Engineer: The site on this 1,4-alpha-glucan branching enzyme from Alphaproteobacteria is mostly loop, with arginines and a lysine among acidic and aromatic side chains. How does an antibody Fv grip such a chemically mixed surface?

The target, possibly one domain of the enzyme: MSSAHPETDHDRIREWAESHGGRPAKVETEGEGGILRLDFQEPDEDLIEIDWTEFFEIFEDRKLALLLPEGRDSRFNKFVSRD

The starting design: VH: EVQLQQSGPELVRPGASMKISCKASGYTFTAYDMNWVKQSHGKNLEWIGLIDPLLGSTSYNQKFKGKATLTVDKSSSTAYMELLSLTSEDSAVYYCARMITSNPGLNAMDYWGQGTTLTVSS VL: QAVVTQESALTTSPGETVTLTCRSSTGALTKDDYVNWVQEKPDHLFTGLIGGEGARLPGVPARFSGSLIGDKAALTITGAQTEDEAIYFCALVSFDTSVFGGGTKLTVL

Here is the predicted structure of the unmutated complex.
């Protein structure tokens, strides 16, 4: 499979992120707990770094999966709904 | 200010190899993938490939496998493309273009180098 | 591999709205195709305009917008200006590969 695949395992997500220089983060939204991100220290993003505990609480509450790249090693990632 | 400064124009003979450089400044070099693009006849664009300067991974257009080799030097924030076994069909203008890959919403070739003209004479 | 097709040329006038289109031989374009738009001005001056989910890139004038219309991607210039005379390329951009369209020469008279 030469495309992205959805991942839901917390240990695999954390290990992938940390091995690619990413840290758990969010973008604040009005009246909500924010939108999940992984922070690779890109310019032009207003990210709030959080710990993995809070990250995975939001991840599970919103029933998310993380699309991770297959084939070429890459920092591509995208949050999608599990269902 | 983001800049991608490419090496100057080249006139080479068929069968030779040559390397084009692309020096990045004004941003964190390892945060963006570097793409290479060929422009033929002043119009047609072909994607050659990319390199992730943090991870070292590459991807190539099938057409350019065996023709192009992409490398980086992180210490000088410079990307390189080597072209092998040159023929007149390799005469074109070549560009580097940075691309953020970790954020699909911003996934774009936003800043480009000035181009390097390659002329392969017989 | 996809063949990406654009109008070869379009003409507009200052102040008018013009729409450039981009289509793929493999089927309808969706947000998962991450269509980019890039501007080429003389001499060989390339600048990104629209990112993979239709976002206008930083510094790009507000008159430029990207969208999906039917099976195609579109670049719309609302209130075209004379400096918008250029060649516009769309590209299907993934983390792993990219394919360019043939480019549209936009003339502003």
């Amino acid at each position: 499979m030469s495309s992205a695949h959805p991942e839901t395992d917390h240990d695999r997500i954390r290990e992938w992120a940390e091995s690619h220089g990413g840290r758990p983060a969010k973008v604040e939204t009005e009246g909500e707990g924010g939108i999940l991100r992984l922070d690779f220290q890109e310019p032009d993003e207003d990210l709030i770094e959080i710990d993995w505990t809070e990250f995975f609480e939001i991840f599970e509450d919103r029933k998310l999966a993380l699309l991770l790249p297959e084939g070429r090693d890459s920092r591509f990632n995208k949050f999608v709904s599990r269902d | 200010e983001v800049q991608l400064q490419q090496s100057g124009p080249e006139l080479v003979r068929p069968g030779a190899s040559m390397k084009i450089s692309c020096k990045a400044s004004g941003y964190t070099f390892t945060a963006y993938d570097m793409n290479w693009v060929k422009q033929s006849h002043g119009k047609n664009l072909e994607w050659i490939g990319l390199i992730d300067p943090l991870l070292g991974s590459t991807s190539y257009n099938q057409k350019f496998k065996g023709k192009a080799t992409l490398t980086v030097d992180k210490s000088s924030s410079t990307a390189y493309m080597e072209l092998l076994s040159l023929t007149s069909e390799d005469s074109a203008v070549y560009y580097c273009a940075r691309m953020i890959t970790s954020n699909p919403g911003l996934n774009a070739m936003d800043y480009w180098g000035q181009g390097t003209t390659l002329t392969v004479s017989s | 591999q996809a063949v990406v097709t654009q109008e070869s040329a379009l003409t507009t006038s200052p102040g008018e709205t013009v729409t450039l289109t981009c289509r793929s031989s493999t089927g309808a374009l969706t947000k998962d195709d991450y269509v980019n738009w890039v501007q080429e001005k003389p001499d060989h001056l390339f600048t990104g305009l629209i990112g993979g989910e239709g976002a206008r890139l930083p510094g790009v004038p507000a008159r430029f917008s990207g969208s999906l219309i039917g099976d195609k991607a579109a670049l719309t210039i609302t209130g075209a200006q004379t400096e918008d005379e250029a060649i516009y390329f769309c590209a299907l951009v993934s983390f792993d590969t990219s394919v360019f369209g043939g480019g549209t020469k936009l003339t502003v008279l």

Analyst: All structures and binding effects here are computed, not measured. H: and L: mark the antibody's heavy and light chains, each numbered sequentially, and unprefixed residues are the target's. Initially, H:Asp33 forms salt bridges with Arg72 and Arg75, H:Asp52 with Arg75, and L:Asp32 with Lys78. Nonpolar side chains pack around these pairs.

Engineer: What happens with H:T58S and L:F95Y?

Analyst: Predicted binding is stronger, and this becomes the working design. In CDR-L3, L:Phe95 lies against Pro69, Ser74 and Phe76, with a backbone hydrogen bond to Arg72. Tyrosine keeps all that, packs on Ser2 and Arg72, and hydrogen-bonds to the backbones of Ser3 and Gly71. H:58 only grazes Arg72 either way, so the added hydroxyl is the likelier cause, though the substitutions are not separated.

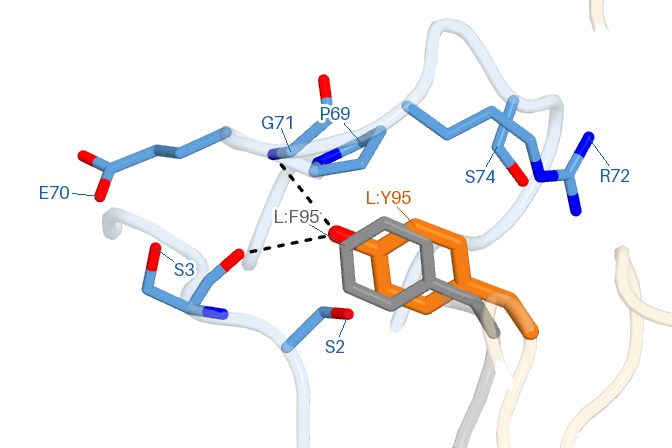
L:F95Y among Ser2, Ser3, Pro69, Gly71 and Arg72, with the old side chain gray, the new one orange and target residues blue. These views use one predicted model apiece and draw its polar contacts as dashes; some don't hold up in repeat predictions, and the text doesn't count them.

Engineer: And H:L54F with H:G105R?

Analyst: Predicted affinity is far lower. H:Leu54 in CDR-H2 rests against Arg75, while H:Gly105 in CDR-H3 has no lasting contact. Both replacements add bulk, but the candidate has no reliable pose to show which one interferes.

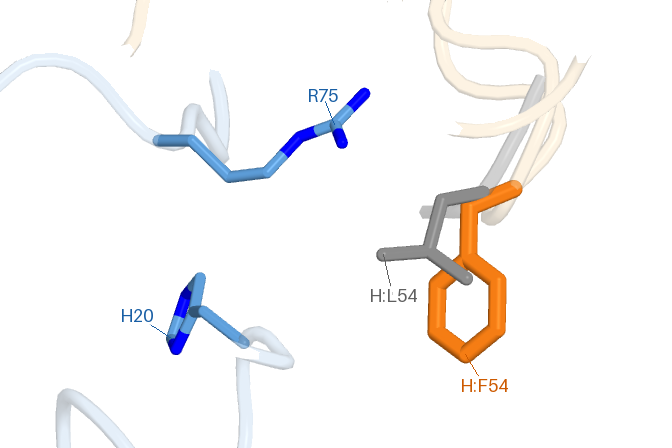
H:L54F beside His20 and Arg75, overlaid on the earlier pose.

Engineer: What about H:L50I with H:L54F?

Analyst: Again, predicted binding is much weaker, with no dependable placement. These CDR-H2 leucines lie against Arg72 and Arg75, respectively. The recurring phenylalanine raises the suspicion that a rigid ring fits poorly beside Arg75.

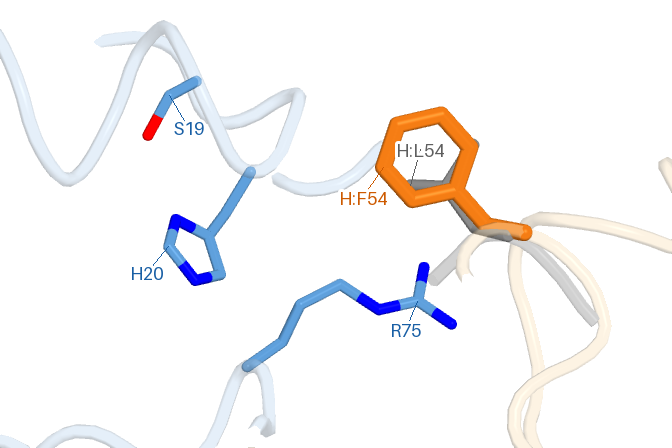
H:L54F near Ser19, His20 and Arg75, overlaid on the earlier pose.

Engineer: Suppose H:L54F comes with L:G54N.

Analyst: Predicted affinity falls sharply, and the pose is uncertain. L:Gly54 in CDR-L2 has no steady hold on the target, so disturbing the contact between H:Leu54 and Arg75 is the simpler explanation.

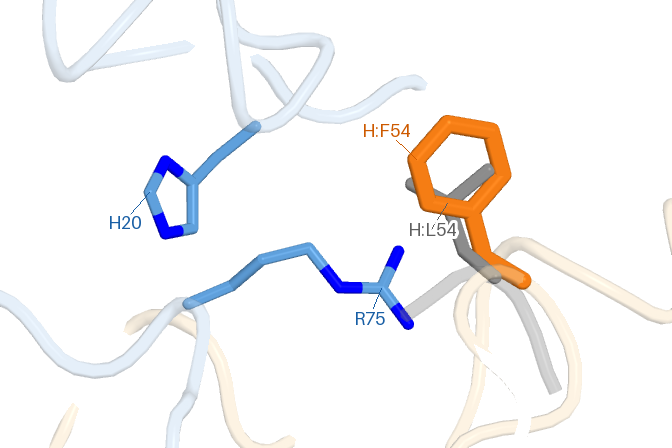
H:L54F with His20 and Arg75, shown on the earlier pose.

Engineer: How do H:R98D and H:L106F fare?

Analyst: They give far weaker predicted binding. Neither CDR-H3 position steadily touches the target, before or after. Yet H:Ile100 loses its packing on Glu42, and H:Ser102 loses both its packing on Arg75 and its backbone hydrogen bond to Asn77. The charge reversal or the larger ring may reshape the loop that presents them.

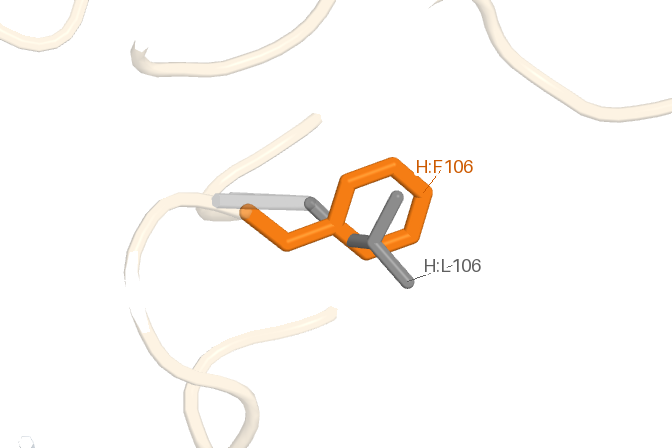
H:L106F, with the old binder laid onto the new pose and no target residue close enough to draw.

Engineer: What does H:L54F do alongside L:D32W?

Analyst: Predicted affinity is much lower, and no convincing pose emerges. Besides altering the leucine against Arg75, this removes the CDR-L1 carboxylate that pairs with Lys78. Tryptophan cannot form that salt bridge, but its effect cannot be separated from the phenylalanine's.

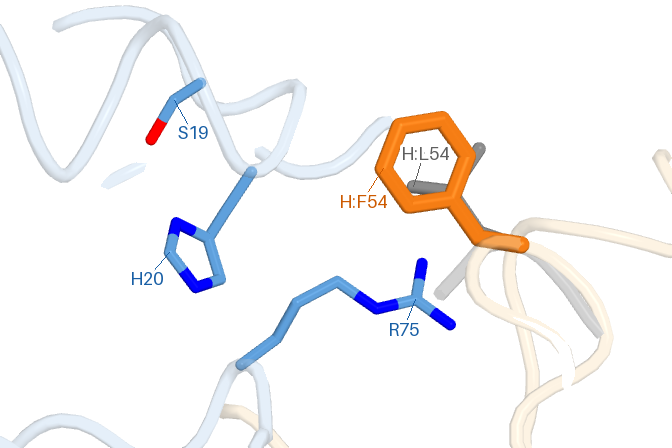
H:L54F by Ser19, His20 and Arg75, overlaid on the earlier pose.

Engineer: And H:Y32I with H:S57E?

Analyst: Predicted binding is far weaker. H:Tyr32 in CDR-H1 packs on Pro43, and H:Ser57 in CDR-H2 hydrogen-bonds to Arg72 and the backbone of Asp73. Isoleucine gives up the flat ring, while glutamate could bring negative charge close to Asp73. Without a trustworthy pose, both explanations remain inferences.

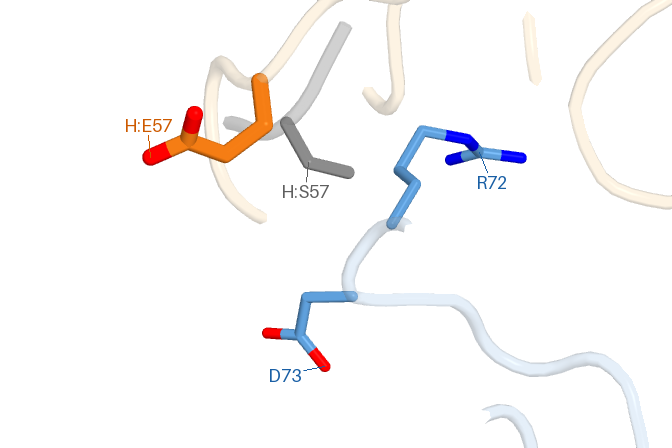
H:S57E beside Arg72 and Asp73, overlaid on the earlier pose.

Engineer: What follows from H:D52R and L:Y95V?

Analyst: A large drop in predicted affinity, with the placement unresolved. Arginine puts a positive charge where H:Asp52 pairs with Arg75. Valine lacks the ring and hydroxyl with which L:Tyr95 spans the target's N-terminus and the loop around Gly71. Either could be costly.

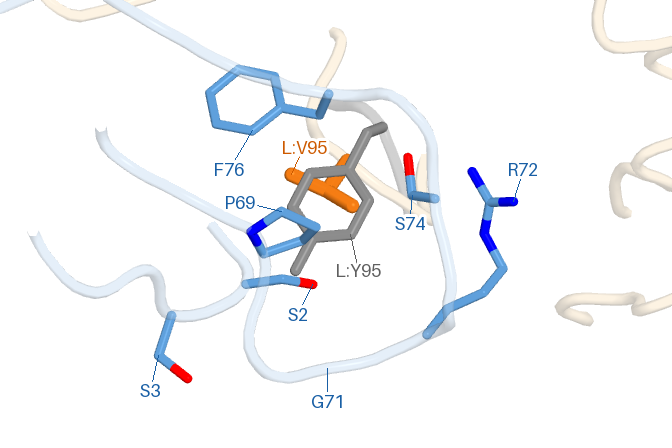
L:Y95V among Ser2, Ser3, Pro69, Gly71, Arg72 and Phe76, overlaid on the earlier pose.

Engineer: How about H:L54K with H:S58T?

Analyst: Predicted binding weakens greatly. Where leucine packs on Arg75, lysine only brushes it and Ser19, His20 and Gly21. The restored H:Thr58 skims Asp73 in place of Arg72. The antibody shifts, gaining contacts with Gln41 and Glu42, but H:Asp33 and H:Leu50 let go of Arg72. A positive charge beside Arg75 plausibly contributes.

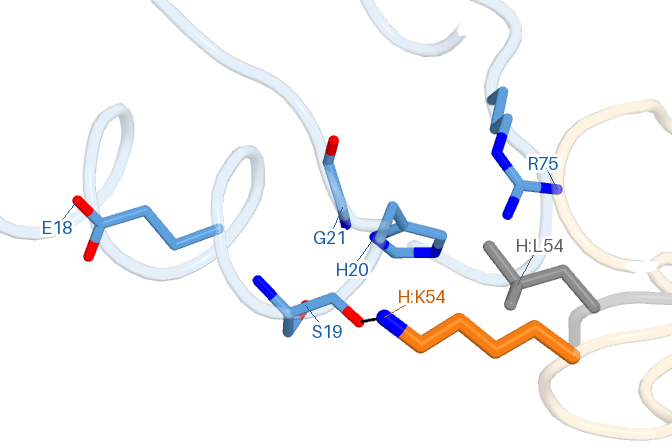
H:L54K near Ser19, His20, Gly21 and Arg75.

Engineer: What comes of H:L55F and L:Y34W?

Analyst: Predicted affinity is lower. H:Phe55 keeps leucine's contacts with His20, Asp73 and Ser74 and adds Arg75. L:Trp34 packs on Phe76 and Lys78, which tyrosine only grazes in the working design. However, the pose moves: H:Leu50 leaves Arg72, and H:Ser102 loses its bond to Asn77. The larger rings seem to gain local contact at the expense of the overall fit.

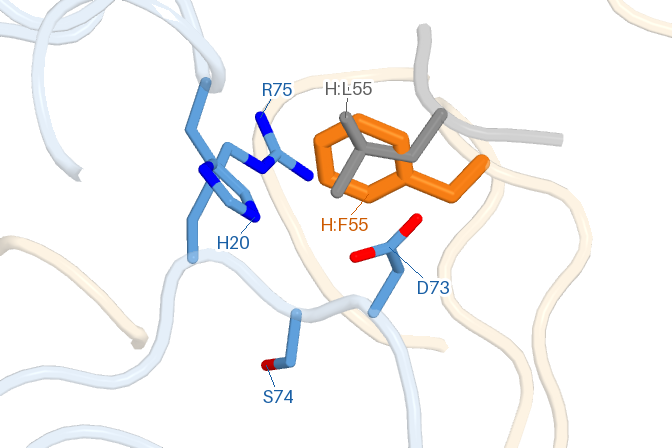
H:L55F against His20, Asp73, Ser74 and Arg75.

Engineer: And H:L50H with L:D96E?

Analyst: Predicted binding is much weaker, and the pose is unreliable. Both positions meet Arg72, H:Leu50 by packing and L:Asp96 through a salt bridge. Histidine is more polar than leucine, and glutamate carries the same charge as aspartate one carbon farther out. Either may upset the fit around that arginine.

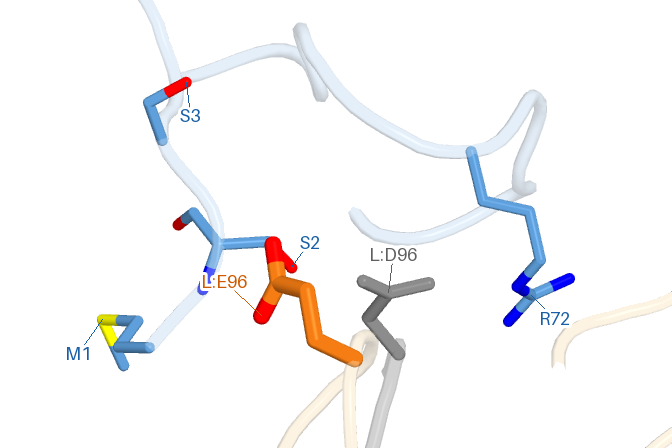
L:D96E near Met1, Ser2, Ser3 and Arg72, overlaid on the earlier pose.

Engineer: What if H:L55F is paired with H:S102N?

Analyst: Predicted affinity drops steeply, leaving no credible pose. H:Ser102 packs on Phe40 and Arg75 and hydrogen-bonds to Glu42 and, through its backbone, Asn77. Asparagine may be too large for that niche, though the ring replacing H:Leu55 beside His20 could share the cost.

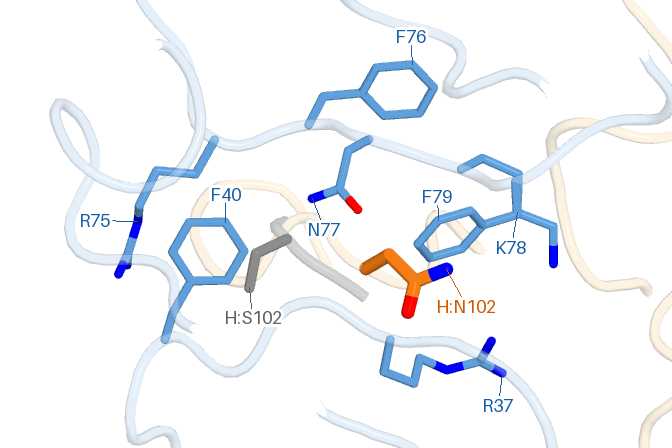
H:S102N among Phe40, Arg75, Phe76 and Asn77.

Engineer: How does H:G105R do with L:G54N?

Analyst: Predicted binding is stronger, and both enter the working design. The contacts do not explain why. Neither glycine steadily touches the target, nor does L:Asn54, and H:Arg105 sits near the like-charged Arg37. Each substitution also appears earlier with H:L54F, which strengthens the case against that phenylalanine.

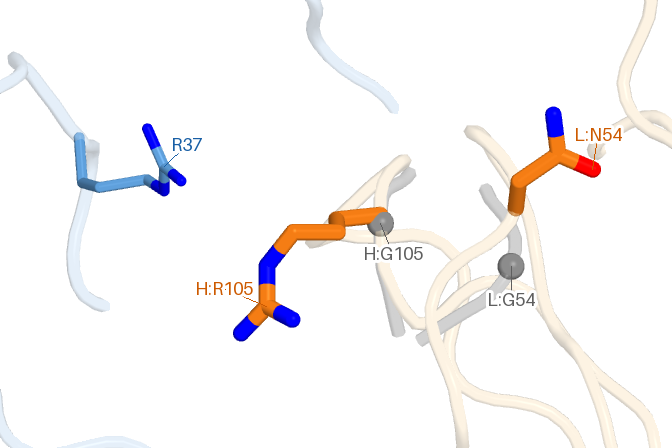
H:G105R and L:G54N, with Arg37 of the target.

Engineer: What about H:L55S and L:D32S?

Analyst: This candidate has lower predicted affinity. H:Leu55 covers His20, Asp73 and Ser74, whereas serine just reaches Asp73. L:Asp32 only brushes Lys78 in the current working design, and serine there has no stable contact. The lost leucine packing looks like the larger cost.

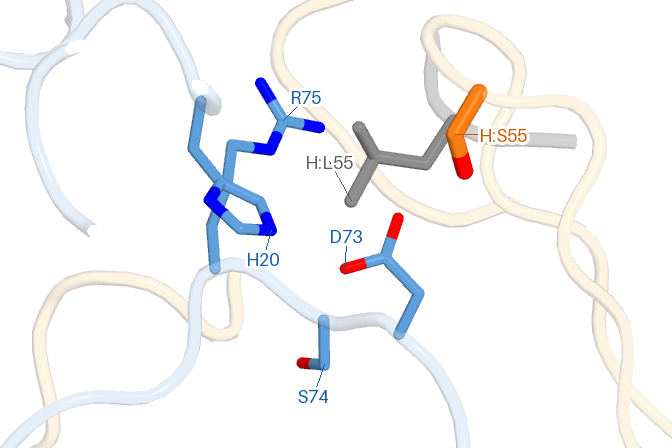
H:L55S beside His20, Asp73, Ser74 and Arg75.

Engineer: And H:L50I with L:A55G?

Analyst: Predicted affinity is higher, so both are carried forward. Isoleucine packs on Arg72 as leucine does, and L:55 in CDR-L2 stays out of steady contact. Elsewhere, H:Ser59 gains packing on Arg72 and H:Asp33 regains its salt bridge with Arg75, although L:Lys31 nears the like-charged Lys78. The two arginines may be better seated, but neither substitution can take sole credit.

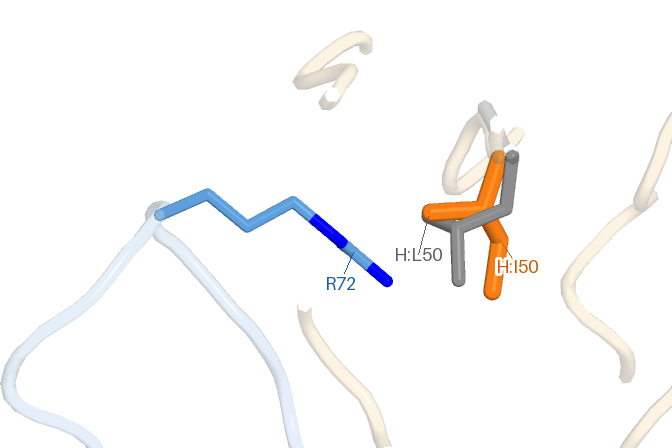
H:L50I next to Arg72.

Engineer: What is the effect of H:D52T and L:D33M?

Analyst: Predicted binding is about the same, and the working design stays. H:Thr52 trades aspartate's salt bridge with Arg75 for a hydrogen bond to Arg72, and L:33 loses a faint touch on Met1. L:Asp32 gains packing on Ala4 and Phe76, while H:Asp33 releases Arg75 and H:Leu55 leaves His20. Gains and losses appear to balance, so the charge at H:52 is not indispensable here.

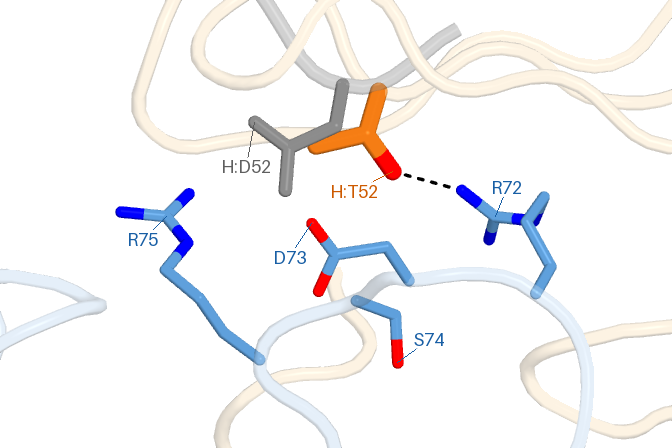
H:D52T near Arg72, Asp73, Ser74 and Arg75.

Engineer: How do H:L55T and H:P104I compare?

Analyst: Predicted binding is far weaker. Threonine keeps only a light touch on Asp73 from leucine's broader patch. H:Pro104 packs on Phe76 and Lys78, but isoleucine holds neither, and H:Ser102 slips off Arg75. Proline's ring may help set the shape of CDR-H3, though the two losses are not separated.

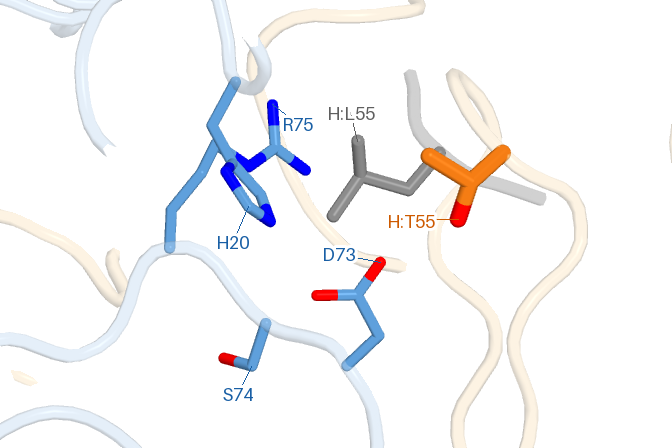
H:L55T beside His20, Asp73, Ser74 and Arg75.

Engineer: Which design is best overall?

Analyst: The one carrying H:L50I, H:T58S, H:G105R, L:G54N, L:A55G and L:F95Y. Its predicted affinity is far higher than the starting design's, and its interface is modelled with confidence.

Its sequence: VH: EVQLQQSGPELVRPGASMKISCKASGYTFTAYDMNWVKQSHGKNLEWIGIIDPLLGSSSYNQKFKGKATLTVDKSSSTAYMELLSLTSEDSAVYYCARMITSNPRLNAMDYWGQGTTLTVSS VL: QAVVTQESALTTSPGETVTLTCRSSTGALTKDDYVNWVQEKPDHLFTGLIGGENGRLPGVPARFSGSLIGDKAALTITGAQTEDEAIYFCALVSYDTSVFGGGTKLTVL

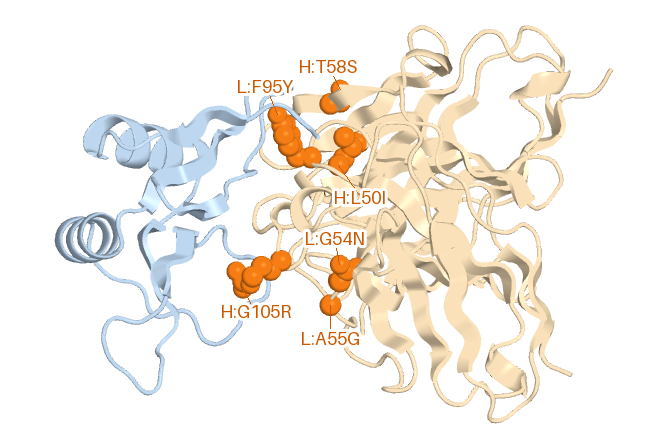
The whole final complex, with the target pale blue, the binder pale orange and side chains that differ from the start as orange spheres.

Engineer: So what does this target want from a binder?

Analyst: The predictions favor a close fit around the loop from Pro69 to Lys78. Arg72 and Arg75 take a carboxylate from H:Asp33, aliphatic packing from H:Ile50 and H:Leu54, and polar contacts from H:Ser57 and H:Asp52, where threonine also appears tolerable. Tyrosine at L:95 supplies a ring for packing and a hydroxyl for the target's backbone. Leucine suits H:55, against His20, Asp73 and Ser74. A small H:Ser102 and a rigid H:Pro104 fit the region around Phe76, while L:Asp32 and L:Tyr34 meet Lys78.

Since every candidate carries paired substitutions, the cautions are inferences. The predictions disfavor phenylalanine or lysine at H:54, aromatic or small polar residues at H:55, new positive charge facing Arg75, and drastic changes to the residues that may support CDR-H3. They favor keeping both target arginines seated over adding bulk for extra contact.